A binder for this site on a Marinobacter thioesterase has two chemical demands to reconcile. The helices, strands and loops of the surface carry hydrophobic side chains, which favor burial, beside charged ones, which need water or a polar partner. A nanobody has to cover the first kind without stranding the second.

Target sequence: MTSYITTPIQTRMTDFDAYGHINNVSYVNFLEIARVQSFEEVLQVDLSRYTGLTAKTEISYLRPITRETAIAVNMGVNEIGNKSVNLALEVVDANDHSAVFAKAEIVQVTFDLKTGKPCPHTEEMRGQLEALKNGEADFTQAA

Starting nanobody: QVQLQESGGGLVQAGGSLRLSCAASGNTSGLYVMGWYRQAPGKEREFVAAISRRGSANYADSVKGRFTISRDNAKNTVYLQMNSLKPEDTAVYYCASGMLEYWGQGTQVTVSS

Predicted starting complex, target first:
């Protein structure tokens, strides 16, 4: 994954199983945190009007994560549909992004909270998704 | 799992005000969008207002200018200040989160003429 938004993850004691490894449900929570924070904070989507409905999540668990490891989630864009987007996510070592613990794909549908129905991406949202997909802007730069 | 509990409903005269509260408990770390919906008897549930974690707010046209949504992230609580109430605002008001995955039990607001 060459163009992505990075979200650091703070783990909690409840994220670990009896063997000291991150439990499978917590991976889903980490992916959701990264997805929603990326859209609101980096892609600047107004979530009070337009939010993402998860239609599909696929996760491949590659390596266990132990208590000693700082983790982050990288999120990029695979494909952009009219009302949907296929997101590529990786749960990685925060200090070595080549160390991948899990890979995921999430399909989300743009949802208009006012109408209660799916809708096309806004022009601003589509432009941001295309820029992320194509590596056309530095999304890690803060203002 | 998240639990949402509404409070602050009641009977009020037209032109009056009420403030609804919605306290969230449980695993609240993923509560990025919180909102209010309402349902009058015989009608479908309708959007009233939503607020993002960073404070961006949106309103149904029928309440814009009269209602204000706010949130206190430290308390995991969302508020709906309802001013200039009209009889047509009479409904059960529901707090909701995310993509409407979590709902409160509702609180009755009755506006008499």
């Amino acid at each position: 994954m060459t163009s992505y938004i990075t979200t650091p993850i703070q783990t909690r004691m409840t994220d670990f199983d009896a063997y000291g490894h991150i439990n499978n449900v917590s991976y889903v929570n980490f992916l959701e945190i990264a997805r929603v924070q990326s859209f609101e904070e980096v892609l600047q989507v107004d979530l009070s009007r337009y939010t993402g409905l998860t239609a599909k999540t696929e996760i491949s668990y590659l390596r266990p994560i132990t208590r000693e490891t700082a983790i982050a989630v990288n999120m990029g864009v695979n494909e952009i549909g009219n009302k949907s987007v296929n997101l590529a996510l990786e749960v990685v070592d925060a200090n070595d992004h080549s160390a991948v613990f899990a890979k995921a794909e999430i399909v989300q549908v743009t949802f208009d909270l006012k109408t209660g129905k799916p809708c096309p991406h806004t022009e601003e949202m589509r432009g941001q998704l295309e820029a992320l997909k194509n590596g056309e802007a530095d999304f890690t730069q803060a203002a | 799992q998240v639990q949402l509990q509404e409070s602050g409903g009641g009977l009020v005269q037209a032109g009056g005000s009420l403030r609804l509260s919605c306290a969230a408990s449980g695993n609240t770390s993923g509560l990025y969008v919180m909102g209010w919906y309402r349902q009058a008897p015989g009608k479908e549930r309708e959007f009233v207002a939503a607020i993002s974690r960073r404070g961006s707010a949106n309103y149904a046209d029928s309440v814009k200018g009269r209602f204000t949504i706010s949130r206190d992230n430290a308390k995991n609580t969302v508020y709906l200040q309802m001013n200039s109430l009209k009889p047509e605002d009479t409904a059960v008001y529901y707090c909701a989160s995310g993509m409407l995955e979590y709902w409160g039990q509702g609180t009755q607001v009755t506006v008499s003429s």

All structures and binding effects described here are computed, and none is measured. Residues are numbered sequentially along each chain, not by an antibody scheme. Every replacement is in the binder, and each step is compared with the baseline, the best design so far.

At the start, the binder's CDR1 meets target R12, V36, Q37 and L47. CDR2 lies along target E40, D46, S48 and R49, CDR3 reaches target L53, and framework residues contact target L113 and K114.

## Step 1: V33A

Problem: What happens when V33A removes two methyl groups from CDR1?

Solution: Predicted affinity rises. Like the valine, binder A33 packs against target L47, but the pose shifts and its backbone now hydrogen-bonds to target E40. Binder Y32 gains packing on target E40 and E41, and the backbone of binder R53 also bonds to E40. In exchange, binder S52 and R54 give up their hydrogen bond and packing, respectively, on E40, and binder Y59 loses its backbone bond to target K114. The smaller side chain may let the backbone approach the carboxylate. V33A enters the baseline.

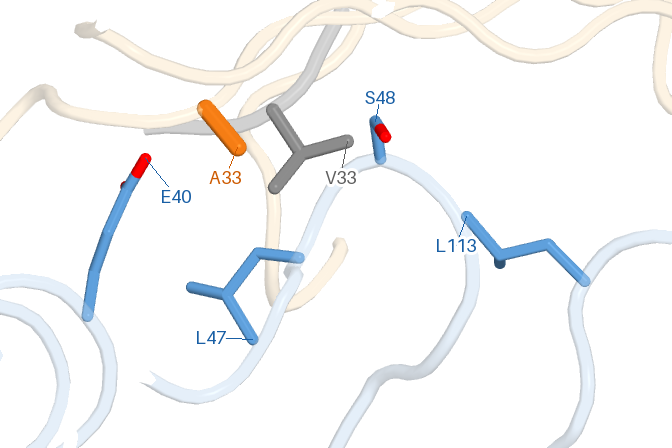
V33A is shown near target E40, L47, S48 and L113, with the old side chain gray, the new one orange and target residues blue. Here and below, any dashes link polar atoms that lie close in one sampled model; the text follows the consensus of the predictions, so the two can differ.

## Step 2: A57T

Problem: How does CDR2 respond to the added hydroxyl and methyl of A57T?

Solution: Predicted affinity holds about level. Either residue only grazes target S48, so the hydroxyl apparently has little to work with. Binder D61 gains a salt bridge to target K114, while binder S56 and N58 lose hydrogen bonds to S48. The baseline stands.

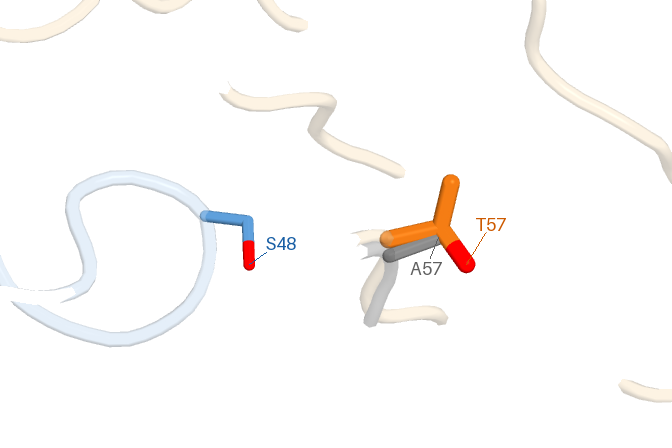
A57T is shown beside target S48.

## Step 3: M99A

Problem: What does M99A do by shortening a flexible, hydrophobic side chain in CDR3?

Solution: It is computed to be unfavorable. In this pose, binder M99 packs against target R35, V36, F39 and L47, whereas alanine only brushes target T51 and L53. The backbone bonds from binder A33 to target E40 and binder S56 to target S48 also go, though binder D61 gains a salt bridge to target K114. This arrangement seems to rely on the reach of methionine, and the baseline keeps it.

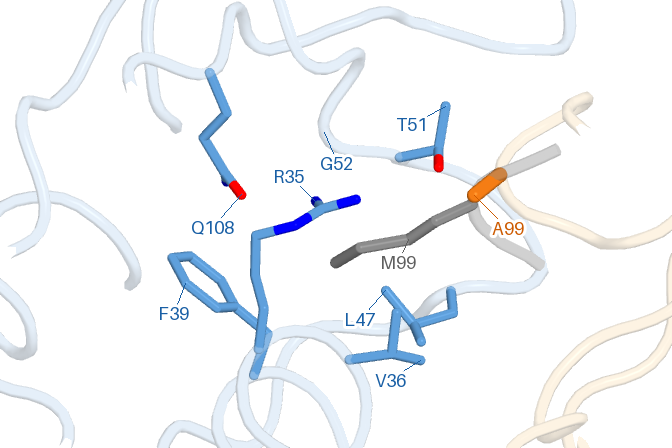
M99A is shown among target R35, V36, F39, L47 and T51.

## Step 4: A33R

Problem: How does the design fare with A33R, which puts a long, positive side chain in CDR1?

Solution: It underperforms in silico by a wide margin. Binder A33 packs on target L47 and bonds to target E40 through its backbone, but the arginine variant has no reliable pose from which to read contacts. Despite the acids nearby, a large charged group probably fits poorly against the leucine. Alanine stays.

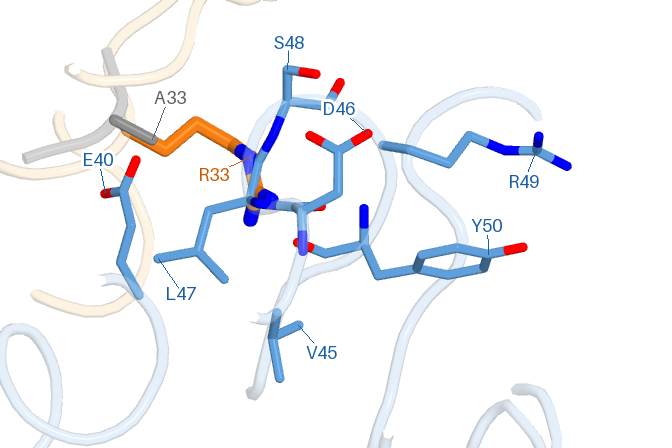
A33R, laid onto the earlier design's pose, is shown near target E40, D46, L47 and S48.

## Step 5: S29T

Problem: Does the extra methyl of S29T matter in CDR1?

Solution: The replacement is computed to be roughly neutral. Binder S29 skims target I33, and threonine skims target Q10 instead, so neither seems to contribute much here. Binder K64 also comes near the like charge of target K114. The baseline is unchanged.

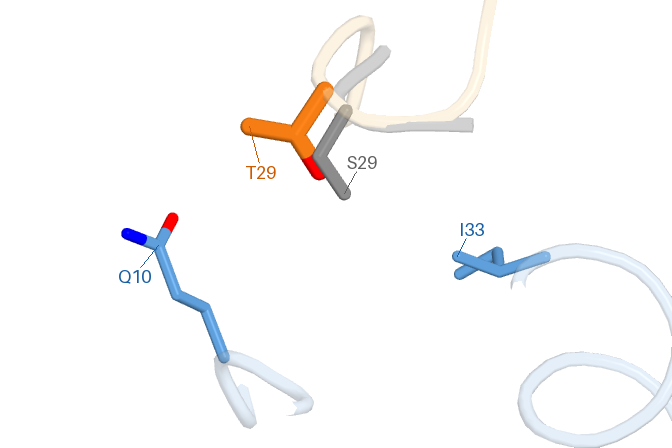
S29T is shown with target Q10 and I33.

## Step 6: R53Y

Problem: What follows when R53Y trades a positive charge in CDR2 for an aromatic ring?

Solution: Predicted affinity hardly moves. Binder position 53 bonds to target E40 through its backbone, which tyrosine can do as well as arginine. Binder E101 gains packing on target E32 and a salt bridge to target R35, while binder K64 nears target K114, with no clear net benefit. R53Y is not carried forward.

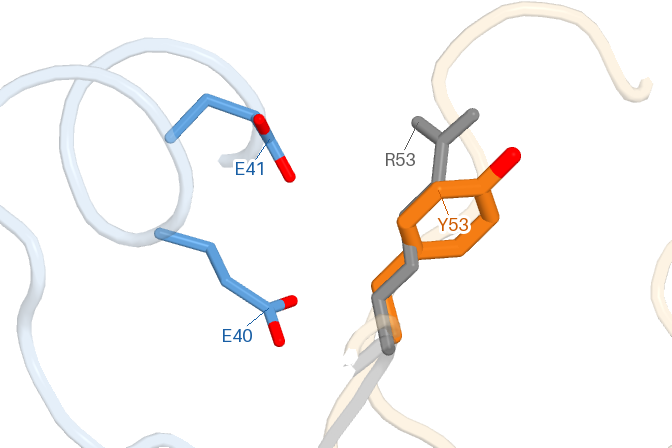
R53Y is shown beside target E40 and E41.

## Step 7: T28I/A33D/S56G

Problem: What is the joint effect of T28I/A33D/S56G, which adds a hydrophobe and an acid to CDR1 and a glycine to CDR2?

Solution: Predicted affinity falls steeply, and no dependable pose emerges. In the baseline, binder T28 grazes target R12, binder A33 contacts target L47 and E40, and the backbone of binder S56 bonds to target S48. An aspartate between a leucine and another acid is a plausible liability, but the three replacements cannot be separated. None is kept.

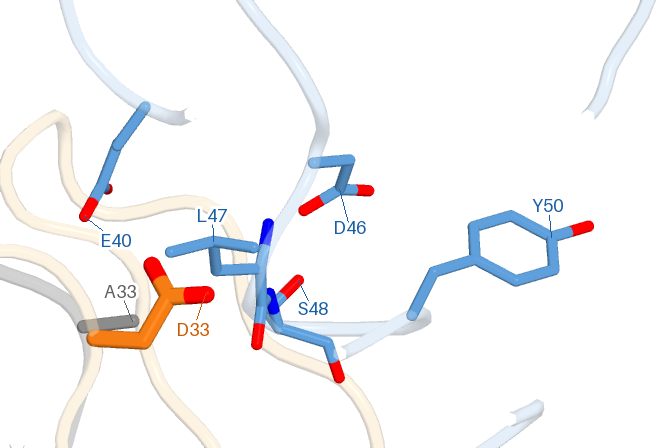
A33D, laid onto the earlier design's pose, is shown near target E40, D46 and L47.

## Step 8: R54V

Problem: How does R54V, a short hydrophobe in place of a CDR2 arginine, compare?

Solution: It performs on a par with the baseline in silico. Binder R54 only lightly touches target E40, E41 and Q44, so there is probably little to lose when valine makes no lasting contact. Binder Y32 gains a hydrogen bond to target Q37, binder R53 a salt bridge to target E41, and binder E101 packing on target E32. The backbone bond from binder S56 to target S48 disappears. Arginine remains.

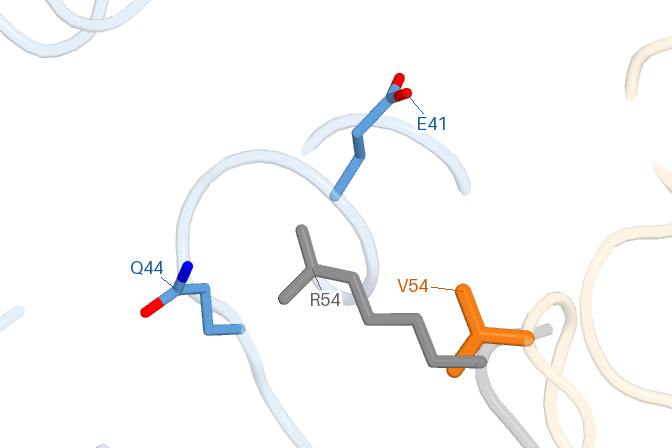
R54V is shown near target E41 and Q44.

## Step 9: G30R/A33V/M99A

Problem: What comes of G30R/A33V/M99A, which adds an arginine and restores the valine in CDR1 while shortening a CDR3 side chain?

Solution: The combination outperforms the baseline in silico, and the pose shifts. Binder A99 packs on target L53 and F111, leaving the patch around target V36 and F39 that methionine covered. Binder V33 packs on target L47 without alanine's backbone bond to target E40. Binder R30 only grazes target N29, where glycine grazed target I33 and V36.

Binder S52 regains its bond to target E40, and framework Y37 bonds to the backbone of target L113. Binder Y32 leaves target E40 and E41 for I33, and binder R53 loses its backbone bond to E40. M99A alone was unfavorable, so its effect appears to depend on its companions and the pose. No single replacement can take the credit, and all three enter the baseline.

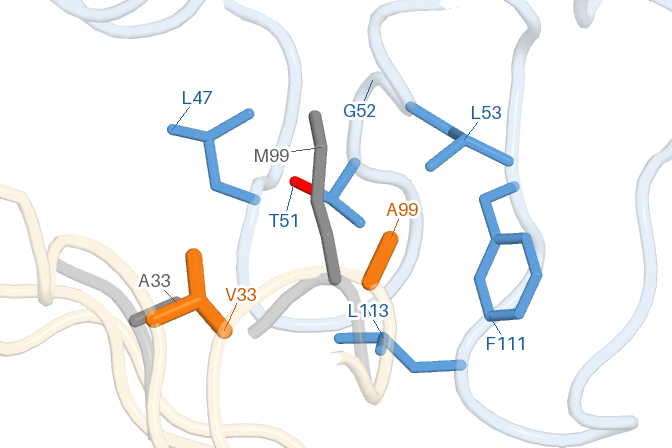
M99A and A33V are shown with target L47, L53, F111 and L113, the old binder laid onto the new pose.

## Step 10: E101Q

Problem: What changes when E101Q neutralizes an acid in CDR3?

Solution: Predicted affinity stays much the same. Neither side chain holds a steady contact with the target, which may explain why the charge matters so little. Binder Y32 loses its packing on target I33. The baseline keeps glutamate.

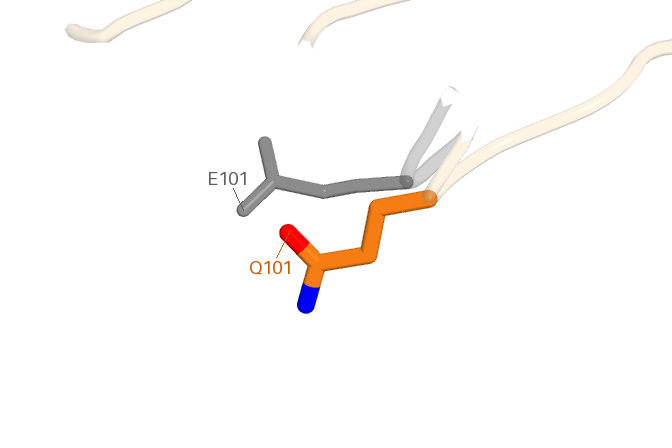
E101Q is shown with no target residue close enough to draw.

## Step 11: L31A

Problem: What is the effect of trimming a CDR1 leucine with L31A?

Solution: The replacement is computed to be favorable. Neither leucine nor alanine makes lasting contact with the target, and the one change noted elsewhere is that binder Y32 stops packing on target I33. The contacts do not explain the gain, though an effect on loop shape is possible. L31A joins the baseline.

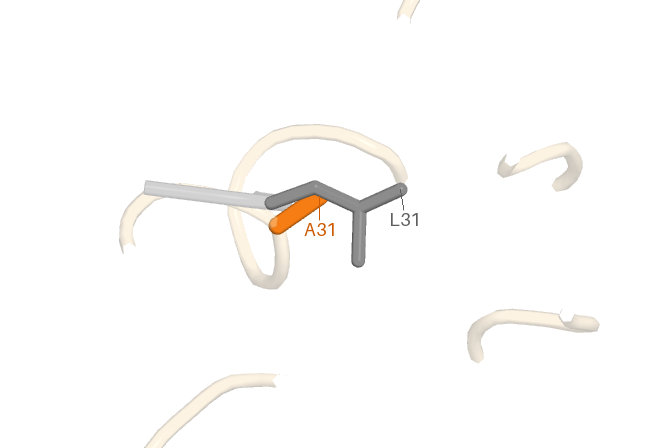
L31A is shown with no target residue near enough to appear.

## Step 12: S52E/S56Y/A99Y

Problem: How does the binder respond to S52E/S56Y/A99Y, which enlarges three small side chains in CDR2 and CDR3?

Solution: The set is computed to be strongly unfavorable and yields no trustworthy pose. In the baseline, binder S52 and S56 hydrogen-bond to target E40 and D46, and binder A99 packs on target L53 and F111. Glutamate could repel E40 and either tyrosine could crowd its surroundings, but the cause is not isolated. All three are dropped.

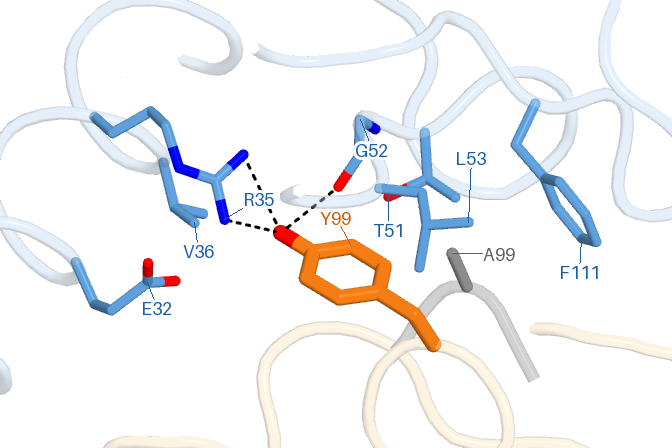
A99Y is shown among target E32, R35, V36, L53 and F111.

## Step 13: I51L/N58S/L100I

Problem: What results from I51L/N58S/L100I, two isomer swaps and a shorter polar side chain across CDR2 and CDR3?

Solution: Predicted affinity falls. Binder position 51 grazes target S48 either way. Binder S58 still packs on S48 and bonds to its backbone, but lacks asparagine's hydrogen bond to target K114. Binder I100 packs on target L53 and F111, where leucine covered F111 and L113. Binder Y37, S56 and A99 also lose contacts with target L113, D46 and L53, respectively. A looser hold on the target's L113 and K114 loop may contribute, though no one replacement can be blamed. The baseline stands.

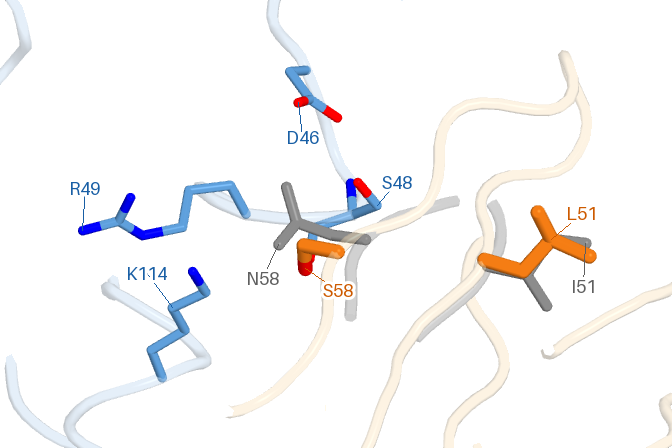
N58S and I51L are shown near target D46, S48, R49 and K114.

## Step 14: R30Y/N58F/A99F

Problem: Where does R30Y/N58F/A99F lead, with an aromatic ring in each CDR?

Solution: The variant underperforms badly in silico, and its pose cannot be placed with confidence. In the current baseline, binder R30 forms a salt bridge with target E32, binder N58 packs on target S48 and bonds to K114, and binder A99 sits against target L53 and F111. The rings remove a charge and an amide and add bulk, any of which could be responsible. None is adopted.

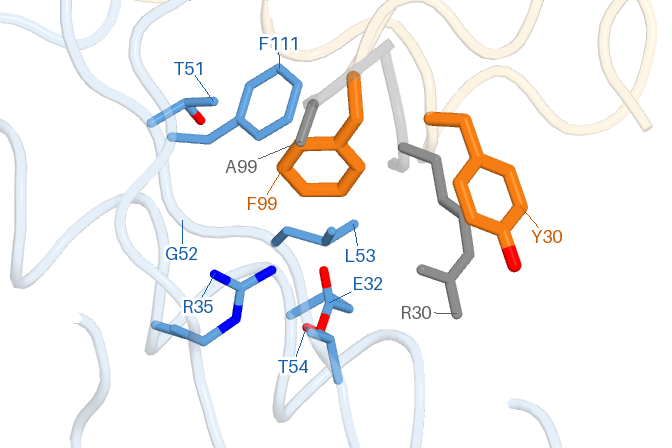
A99F and R30Y are shown with target E32, R35, L53 and F111.

## Step 15: S29D/R54Y/E101M

Problem: What happens when S29D/R54Y/E101M adds an acid to CDR1 and removes a charge from both CDR2 and CDR3?

Solution: The combination is computed to be unfavorable. Binder D29 forms a salt bridge with target R12, replacing serine's hydrogen bond to target N29. Binder Y54 keeps arginine's packing on target E40 and E41 and adds a bond to E41. Binder M101 only brushes target L53, on which glutamate packs in this baseline. Binder N27, S56 and L100 lose contacts with target N29, D46 and L113, respectively. These losses may outweigh the new polar contacts, though the individual effects are unresolved. The baseline is retained.

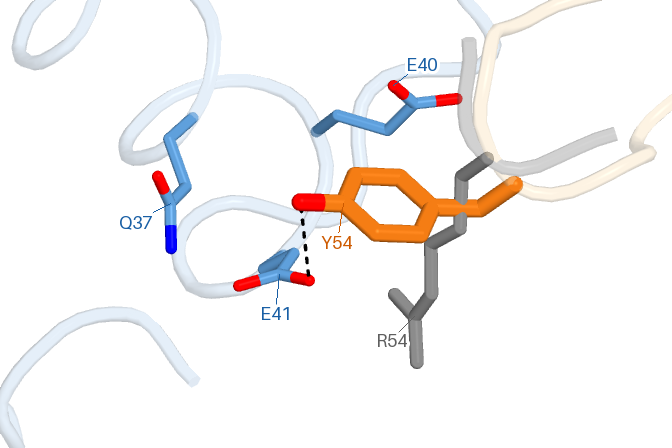
R54Y is shown beside target Q37, E40 and E41.

## What the target wants

The best design is the baseline from step 11, which differs from the start by G30R/L31A/M99A. It far outperforms the starting nanobody in silico, and its interface is predicted with confidence.

Final sequence: QVQLQESGGGLVQAGGSLRLSCAASGNTSRAYVMGWYRQAPGKEREFVAAISRRGSANYADSVKGRFTISRDNAKNTVYLQMNSLKPEDTAVYYCASGALEYWGQGTQVTVSS

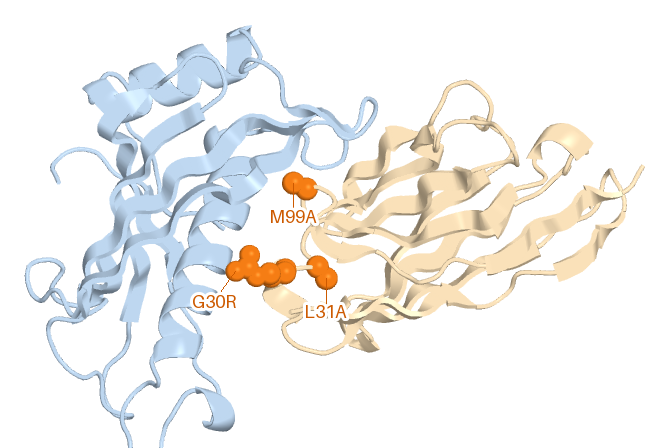
The final complex is shown with the target pale blue, the binder pale orange and the side chains that differ from the start as orange spheres.

The predictions favor compact hydrophobic contacts in the middle of the site. Binder position 33 suits valine or alanine against target L47, depending on the pose. Binder A99 and L100 cover target L53, F111 and L113, with framework F47 packing on L113 and K114. Alanine is favored at 99 only in the later arrangement, as the earlier one prefers methionine. Alanine is also favored over leucine at binder position 31, away from the target.

Around this packing, the favored design supplies polar partners. Binder S52 and S56 offer small hydroxyls to target E40 and D46, and binder R30 pairs with target E32. Binder N27 and S29 bond to target N29, binder N58 and the Y59 backbone to target K114, and binder Y32 and Y37 to the backbones of target G52 and L113.

The predictions argue against arginine at binder position 33. With less certainty, since they appear only in combinations, they also disfavor acids at 33 or 52, aromatic rings at 99, and replacements that remove the polar groups of R30 or N58.